The starting design is an antibody variable fragment set against a DUF3343 domain-containing protein from Clostridia.

Target sequence: MNEMYIISFNSTHQAIKCDKLFGKNEMDYTVLPTPREITQSCGMSIAFAIEDIDNIKEIINQNQIEYKGIYKIYKQDGKKQVEEIN

Starting design: VH: QVQLPESGPRLVKPSETLSLTCSVSGESISNLKYTYTWIRQHPGKGLEWIGNIWLFDAEVYSPSLKTRLTISIDTSKNQFYLRLNSATAADTAVYYCARRPGFHFAKKEDNDERDVWGQGTTVTVSS VL: DIVMTQSPLSLPVTPGEPASISCRSSQSLESEYGFSLLDWYLQKPGQSPQLLIYLASNRASGVPDRFSGSGSGTYFTLKISRVEAEDVGVYYCMQYLLLPHTFGQGTKVEIK

Predicted starting complex, target first:
């Protein structure tokens, strides 16, 4: 796996709400700490499979989930890179 | 079968860095399903959580150790690592690495192989 | 941090008799879905810990049915219906609702 996709949240409440919705859809995902490149504070993010991106965007819109962003994470020349995707 | 042997020096001098390797065999460490963890056990004492790491160095550390602690992952070698700086006699323990299920609040996993632990390696910090 | 308190800390047992170990948390371990994020481990002499019970009440694969877990909220119990000699070791509860993950102090089970 050369890259990872995450959705980051503005609040723990939104992360938990999103976790409930993703769990009901039997998606492969995990809750993990938000990378420091995205925020300096301790936060929660959800890592997911890229095949689920359209389903995730639909869930977010239908349930009015507030989120910080969706990011692609990969390594280039041994250094971690973070790219926002919209 | 998945195995997680620990390796590294068994004797560390005070003020030096304690460094351990966990080698994962039988599955790729490059996954979203699991988190990889270090746990230690002081002589005659119970278990103490050290920290967790996920892919791309998403990590969380025990507050008591975090100023000295680095956990890292190398997917090309299928390994993850523990580095604890400025070792003292209080760091003498058996060190375990383990694979644990990723965090979920809504999803109940039925995989009975949720936890896989290494055999443990004893590290002594002494002059 | 969530403090996990086990009782008793030492439990001498006679083979064939039941045994019970309790674990109390300083705050609720219930997820918002009603799951209790608490596991039980057994560490046999000279071995690494092995998972016995996950999510408070589910037996891990290969764990004999004489082991059962129960409880919710802040109070949890591990029961062994008929203790066998191979059940000796130290039993730990562990919570993983919040970071840092924390263990109870351990309950040493030994043959009387």

Heavy-chain residues carry the prefix H:, light-chain residues L:, and target residues none; numbering is sequential along each chain. CDR-H1 and CDR-H2 cover the target's N-terminus and neighbouring strands. CDR-H3 lies along the strand at Val31 and reaches the helix bearing Ile16, Asp19 and Lys20, which CDR-L1 also touches.

All structures and binding changes here are computed, and none has been checked by experiment. Each candidate is built on and compared with the reference, the best design so far.

We begin with H:L32I, H:Y36W and H:G102L. H:Leu32 rests against Met1, Met4, Ala47 and Phe48, H:Tyr36 has no lasting contact, and H:Gly102 grazes Thr30. The candidate underperforms badly in silico. No reliable pose emerges, so altered shape or added bulk is only a guess at the cause.

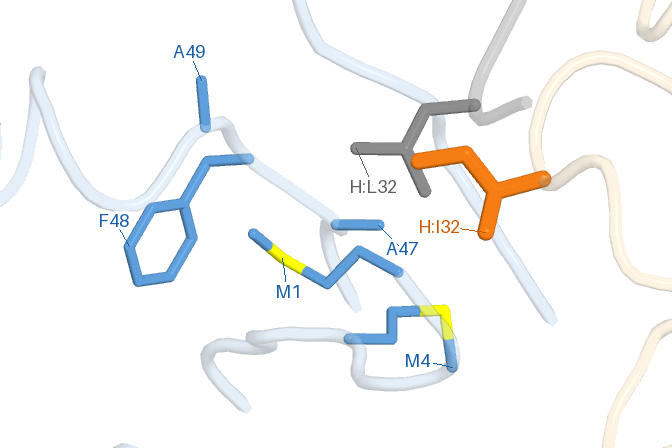
H:L32I near Met1, Met4 and Ala47, with the old side chain gray, the new one orange and target residues blue. The close-ups each come from a single predicted structure, whose polar contacts are dashed; the text follows the consensus of the predictions, so the two can differ.

Next come H:F56P, H:F103R and L:E32D. H:Phe56 lies against Glu3, Met4 and the Ile73–Lys75 strand, H:Phe103 makes backbone hydrogen bonds with Thr30 and Val31, and L:Glu32 touches Ile16. Predicted binding is far weaker. The model cannot place the antibody confidently; proline, which removes the ring and constrains the backbone, is one suspect.

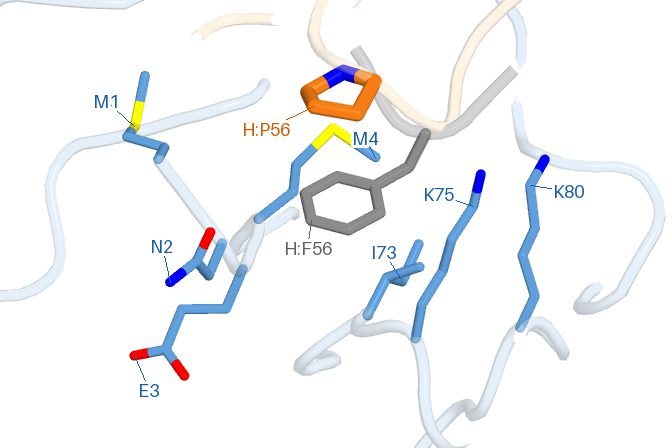
H:F56P beside Met4, Ile73 and Lys75.

H:G102D and H:F105H alter the glycine near Thr30 and a ring contacting Ile16, Asp19, Val31 and Met44. The candidate roughly matches the reference in silico. Histidine hydrogen-bonds to Asp19 and meets Tyr29 and Val31, while H:Phe103 loses its hold on the strand. Gains and losses may cancel.

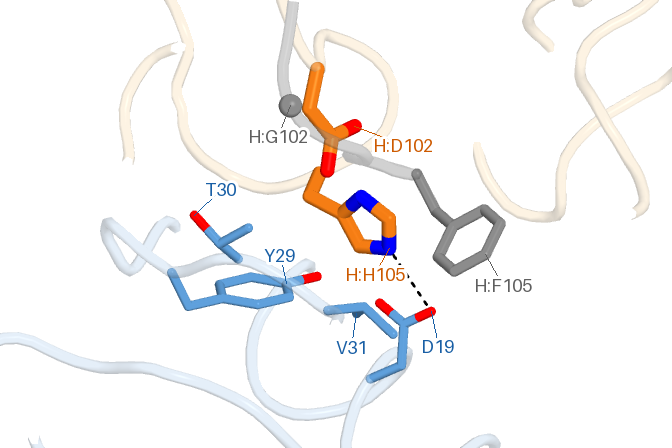
H:F105H and H:G102D near Asp19, Tyr29 and Val31, with the old binder overlaid on the new pose.

Consider H:L55V, at a leucine touching Met1, together with H:F56L and H:F103Y, at the rings by Met4 and Val31. This candidate is predicted to bind more weakly. Valine keeps Met1 and tyrosine keeps Val31, but H:Leu56 no longer reaches Ile73–Lys75, and CDR-H3 loses several hydrogen bonds. Leucine may be too small to span this surface.

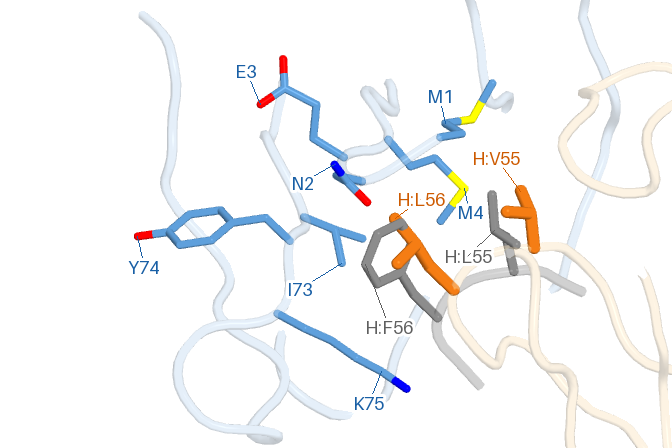
H:F56L and H:L55V near Met1, Met4 and Ile73.

H:W54E and H:D57Y replace a tryptophan lying on Leu32 and Pro33 and an aspartate paired with Lys75. Computed binding falls sharply, and no dependable pose is found. Putting charge on a hydrophobic patch and removing a salt bridge could each be costly.

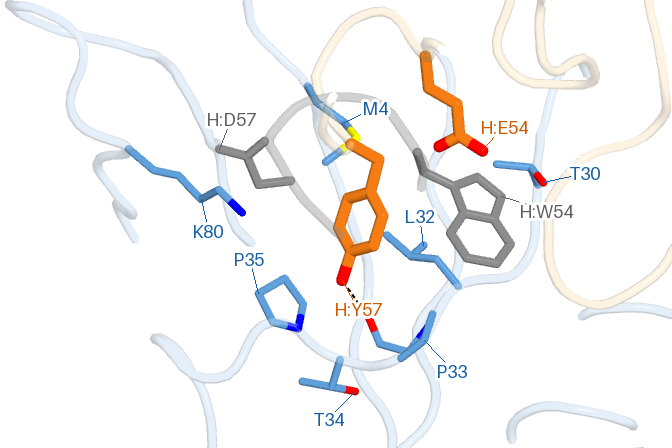
H:D57Y and H:W54E with Leu32, Pro33 and Lys80.

Now take H:S30E, H:F103L and H:A106S. H:Ser30 hydrogen-bonds to the Met1 backbone, H:Phe103 follows the Val31 strand, and H:Ala106 touches Asp19 and Lys20. Predicted binding hardly moves. The Met1 bond and the packing at position 106 disappear, but leucine retains the phenylalanine's contacts, suggesting that position 103 needs no ring.

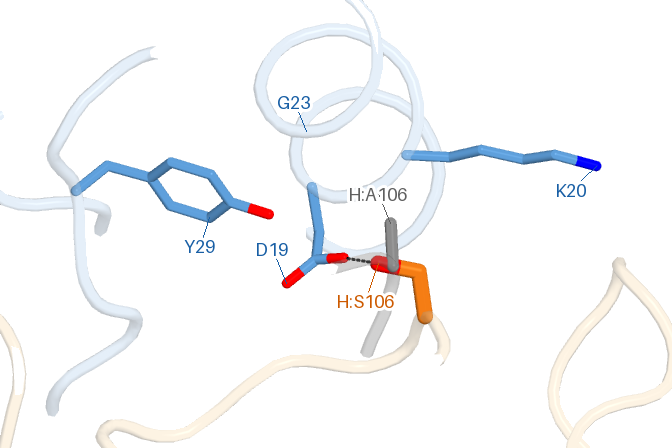
H:A106S near Asp19 and Lys20.

In the light chain, L:E32Q and L:Y33D change residues touching Ile16 and Lys20, respectively. The computed result is about even. Glutamine merely brushes His13, aspartate meets Ile16, and L:Phe35 takes up Lys20, so neighbours seem able to compensate.

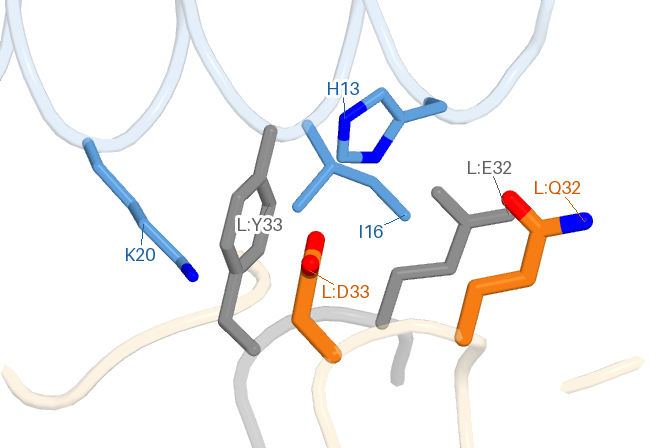
L:Y33D and L:E32Q near His13, Ile16 and Lys20, with the old binder overlaid on the new pose.

H:F56Q, H:A58E and H:G102D involve the ring on Met4 and Ile73, an alanine just reaching Leu32 and Pro33, and the glycine by Thr30. The candidate is predicted to bind much more weakly, and its pose is uncertain. Since H:G102D was tolerated earlier, suspicion falls on the polar replacements facing hydrophobic residues.

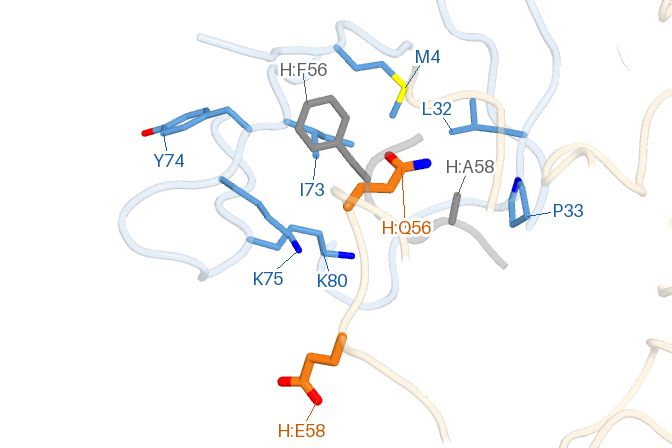
H:F56Q and H:A58E near Met4, Leu32, Pro33 and Ile73.

H:A58I changes that same alanine, alongside L:E32Y at the glutamate on Ile16. In silico, this pair outperforms the reference by a wide margin. Isoleucine settles against Leu32, Pro33 and Pro35, and tyrosine against Ile16. Both plausibly bury more hydrophobic surface, though their contributions cannot be separated. The candidate becomes the reference.

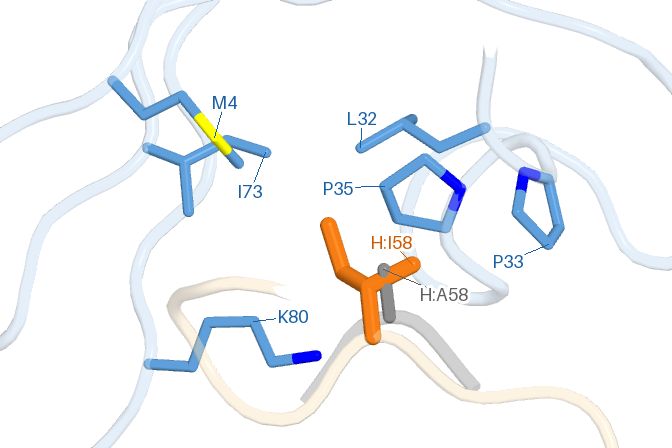
H:A58I beside Leu32, Pro33 and Pro35.

H:V60E and H:F103I replace a valine on Pro33 and the phenylalanine along Val31. The candidate is predicted to bind more tightly. Both new side chains touch Pro33, the old backbone bonds at position 103 are lost, and H:Asp57 gains one to Lys80. Better packing around the proline may contribute. Both mutations are carried forward.

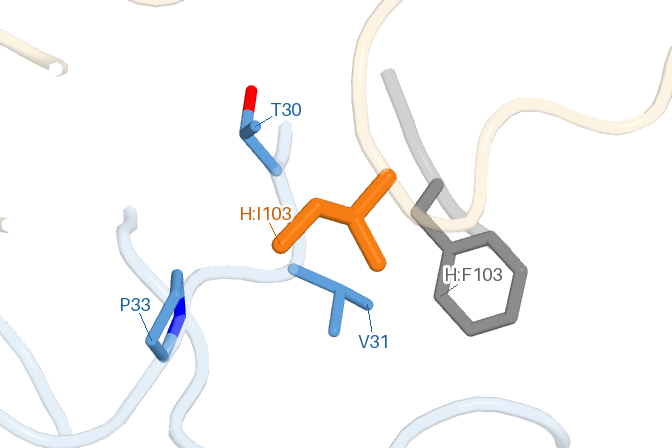
H:F103I with Thr30, Val31 and Pro33.

With H:L55V and H:I103Q, the contacts at stake are Met1 and Pro33. There is no clear change in silico. Valine only skims Met1 and Met4, while glutamine hydrogen-bonds to the Val31 backbone, perhaps offsetting lost packing. The reference stays.

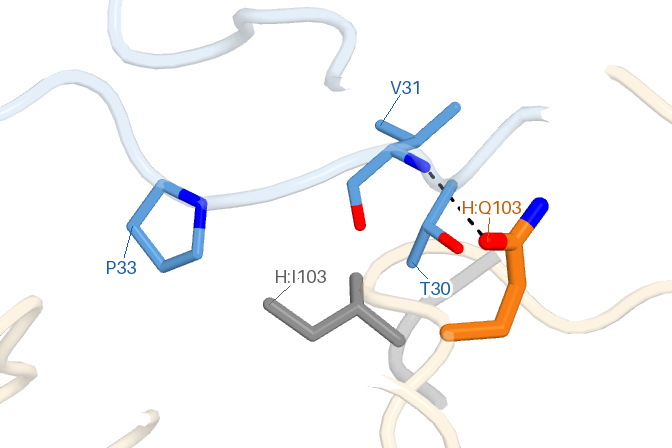
H:I103Q with Thr30, Val31 and Pro33.

H:F56Y and L:Y33W enlarge two rings. H:Phe56 currently covers Met1–Met4, Ile73 and Tyr74, and L:Tyr33 hydrogen-bonds to Asp19. The pair underperforms in silico. Tryptophan preserves the Asp19 bond, but H:Tyr56 packs against only Met4 and Ile73, hinting that even an added hydroxyl fits poorly here.

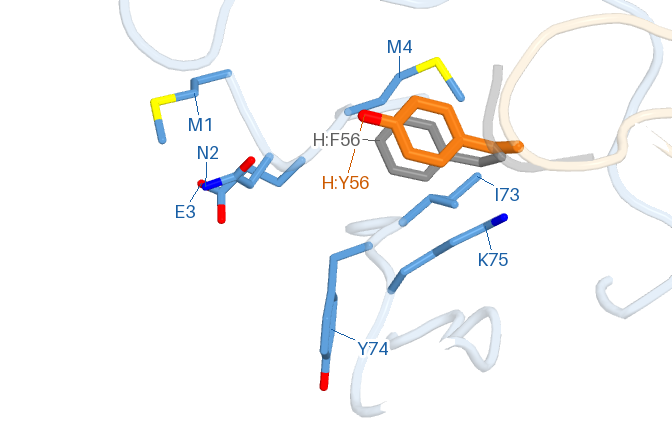
H:F56Y among Met1–Met4 and Ile73–Lys75.

H:W54F and H:E60I change the tryptophan on Leu32 and Pro33 and the glutamate on Pro33. Predicted binding holds level. Phenylalanine contacts Thr30 and Leu32, and isoleucine keeps Pro33. A smaller ring apparently suffices, and the charge at position 60 seems dispensable.

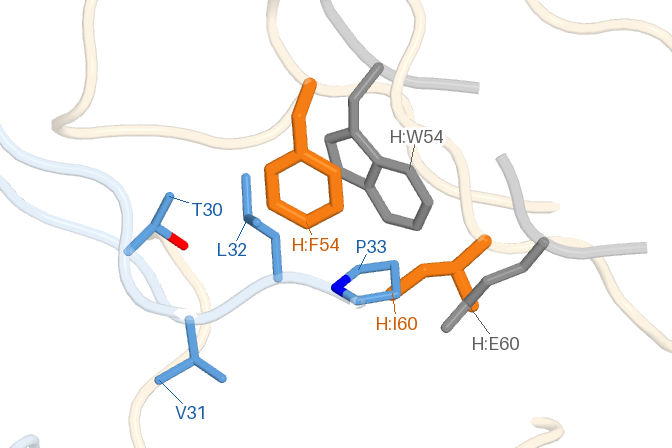
H:W54F and H:E60I along Thr30–Pro33.

H:S30Q, H:L55W and H:D57W affect the serine and leucine at Met1 and the aspartate paired with Lys75. The candidate falls far behind in silico. The tryptophans reach Met4 and Ile73–Lys75, but the pose shifts, the salt bridge vanishes and H:Leu32 leaves Met1. The added bulk probably displaces the loops.

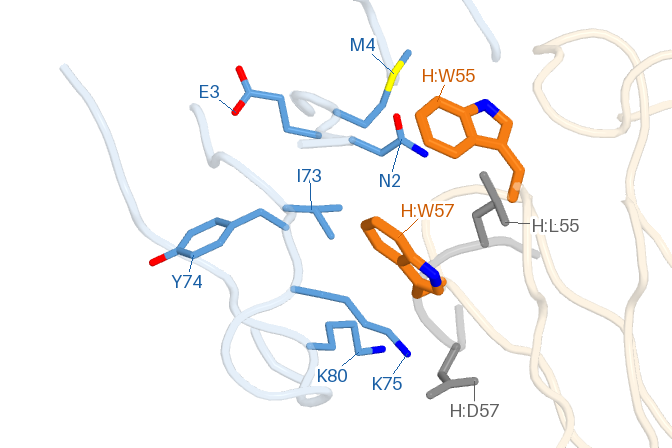
H:D57W and H:L55W near Met4, Ile73 and Lys75.

Now combine H:I58V, L:Y32H and L:Y33K. The isoleucine touches Met4, Pro33 and Pro35, and both tyrosines hydrogen-bond to Asp19 in this reference. Computed binding is essentially unchanged. Valine retains both prolines, histidine keeps the Asp19 bond, and lysine forms a salt bridge with Asp19. Each appears to preserve its predecessor's role.

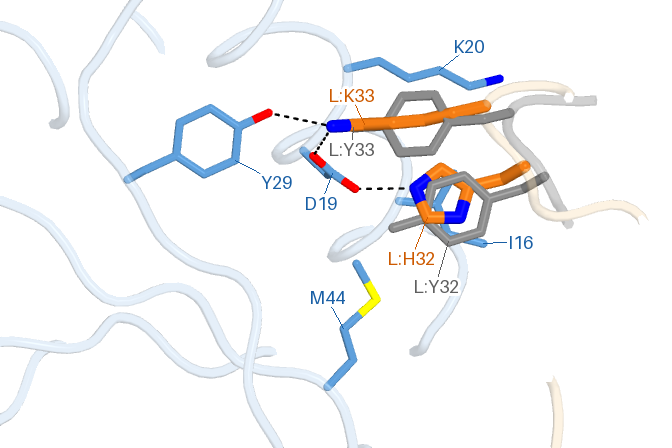
L:Y32H and L:Y33K near Ile16, Asp19 and Tyr29.

H:E59L and L:Y33V replace a glutamate paired with Arg36 and a tyrosine bonded to Asp19. Weaker binding is predicted. Leucine scarcely reaches Pro33, and valine lies against Ile16 and Lys20. This packing seems not to repay the lost polar interactions.

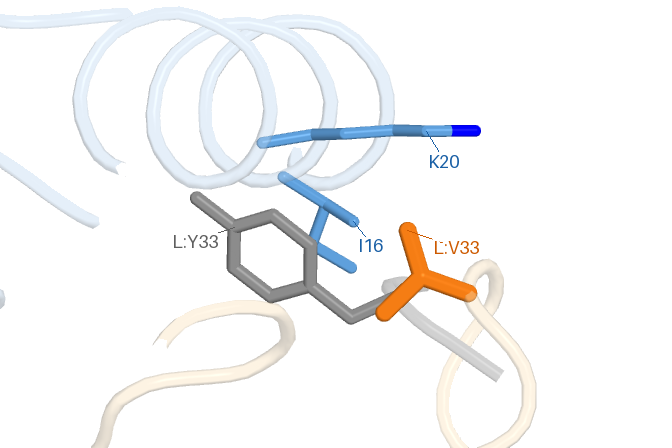
L:Y33V near Ile16 and Lys20, with the old binder overlaid on the new pose.

H:S30N, H:H104N and L:S31D change the serine bonded to Met1, a histidine resting on Val31, and a serine without lasting target contact. The candidate outperforms the reference in silico. H:Asn30 loses the Met1 bond and L:Asp31 makes no steady contact, but H:Asn104 packs against Thr30 and Val31 and hydrogen-bonds to the Val31 backbone. That bond is a plausible source of the gain, although the light-chain tyrosines also rearrange their contacts. All three mutations are kept.

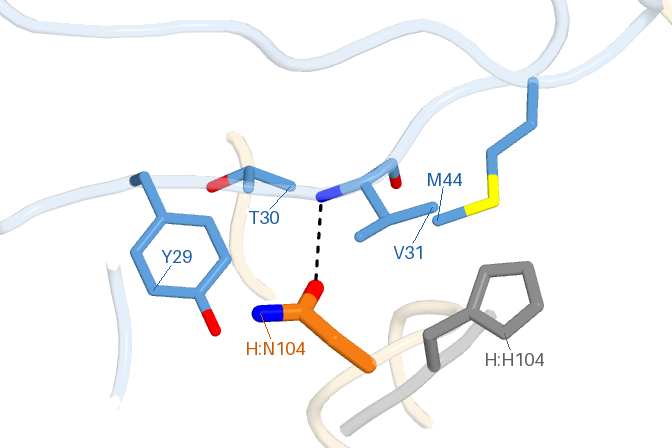
H:H104N near Tyr29, Thr30 and Val31.

This is the best design overall, with a confidently modelled interface and far tighter predicted binding than the start. It carries H:S30N, H:A58I, H:V60E, H:F103I, H:H104N, L:S31D and L:E32Y.

Final design: VH: QVQLPESGPRLVKPSETLSLTCSVSGESINNLKYTYTWIRQHPGKGLEWIGNIWLFDIEEYSPSLKTRLTISIDTSKNQFYLRLNSATAADTAVYYCARRPGINFAKKEDNDERDVWGQGTTVTVSS VL: DIVMTQSPLSLPVTPGEPASISCRSSQSLEDYYGFSLLDWYLQKPGQSPQLLIYLASNRASGVPDRFSGSGSGTYFTLKISRVEAEDVGVYYCMQYLLLPHTFGQGTKVEIK

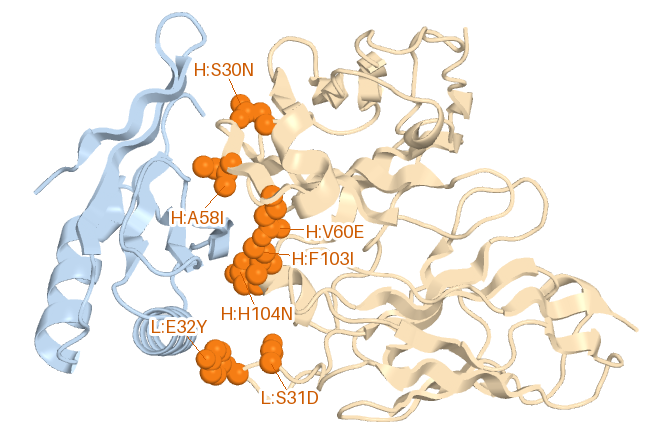
The final complex, with the target pale blue, the binder pale orange and side chains that differ from the start as orange spheres.

What does this target want? Because the mutations came in groups, each preference is an inference. The predictions favor hydrophobic cover over Met1, Met4, Leu32, Pro33, Pro35 and Ile73: leucine at H:32, an aromatic ring at H:54, phenylalanine at H:56, and isoleucine or valine at H:58. At the rim, they favor acidic H:Asp57 and H:Glu59 facing Lys75, Arg36 and Lys80.

Along the Val31 strand, the predictions favor asparagine at H:104 to bond with the backbone, while H:103 accepts isoleucine or glutamine. On the helix, they favor a ring at L:32 against Ile16, with tyrosine or lysine at L:33 to engage Asp19. The changes to avoid are those seen in candidates with weaker predicted binding: replacing H:Phe56, putting charge at H:54 or H:58, crowding H:55 and H:57 with large rings, and trading the acidic rim for hydrophobic side chains.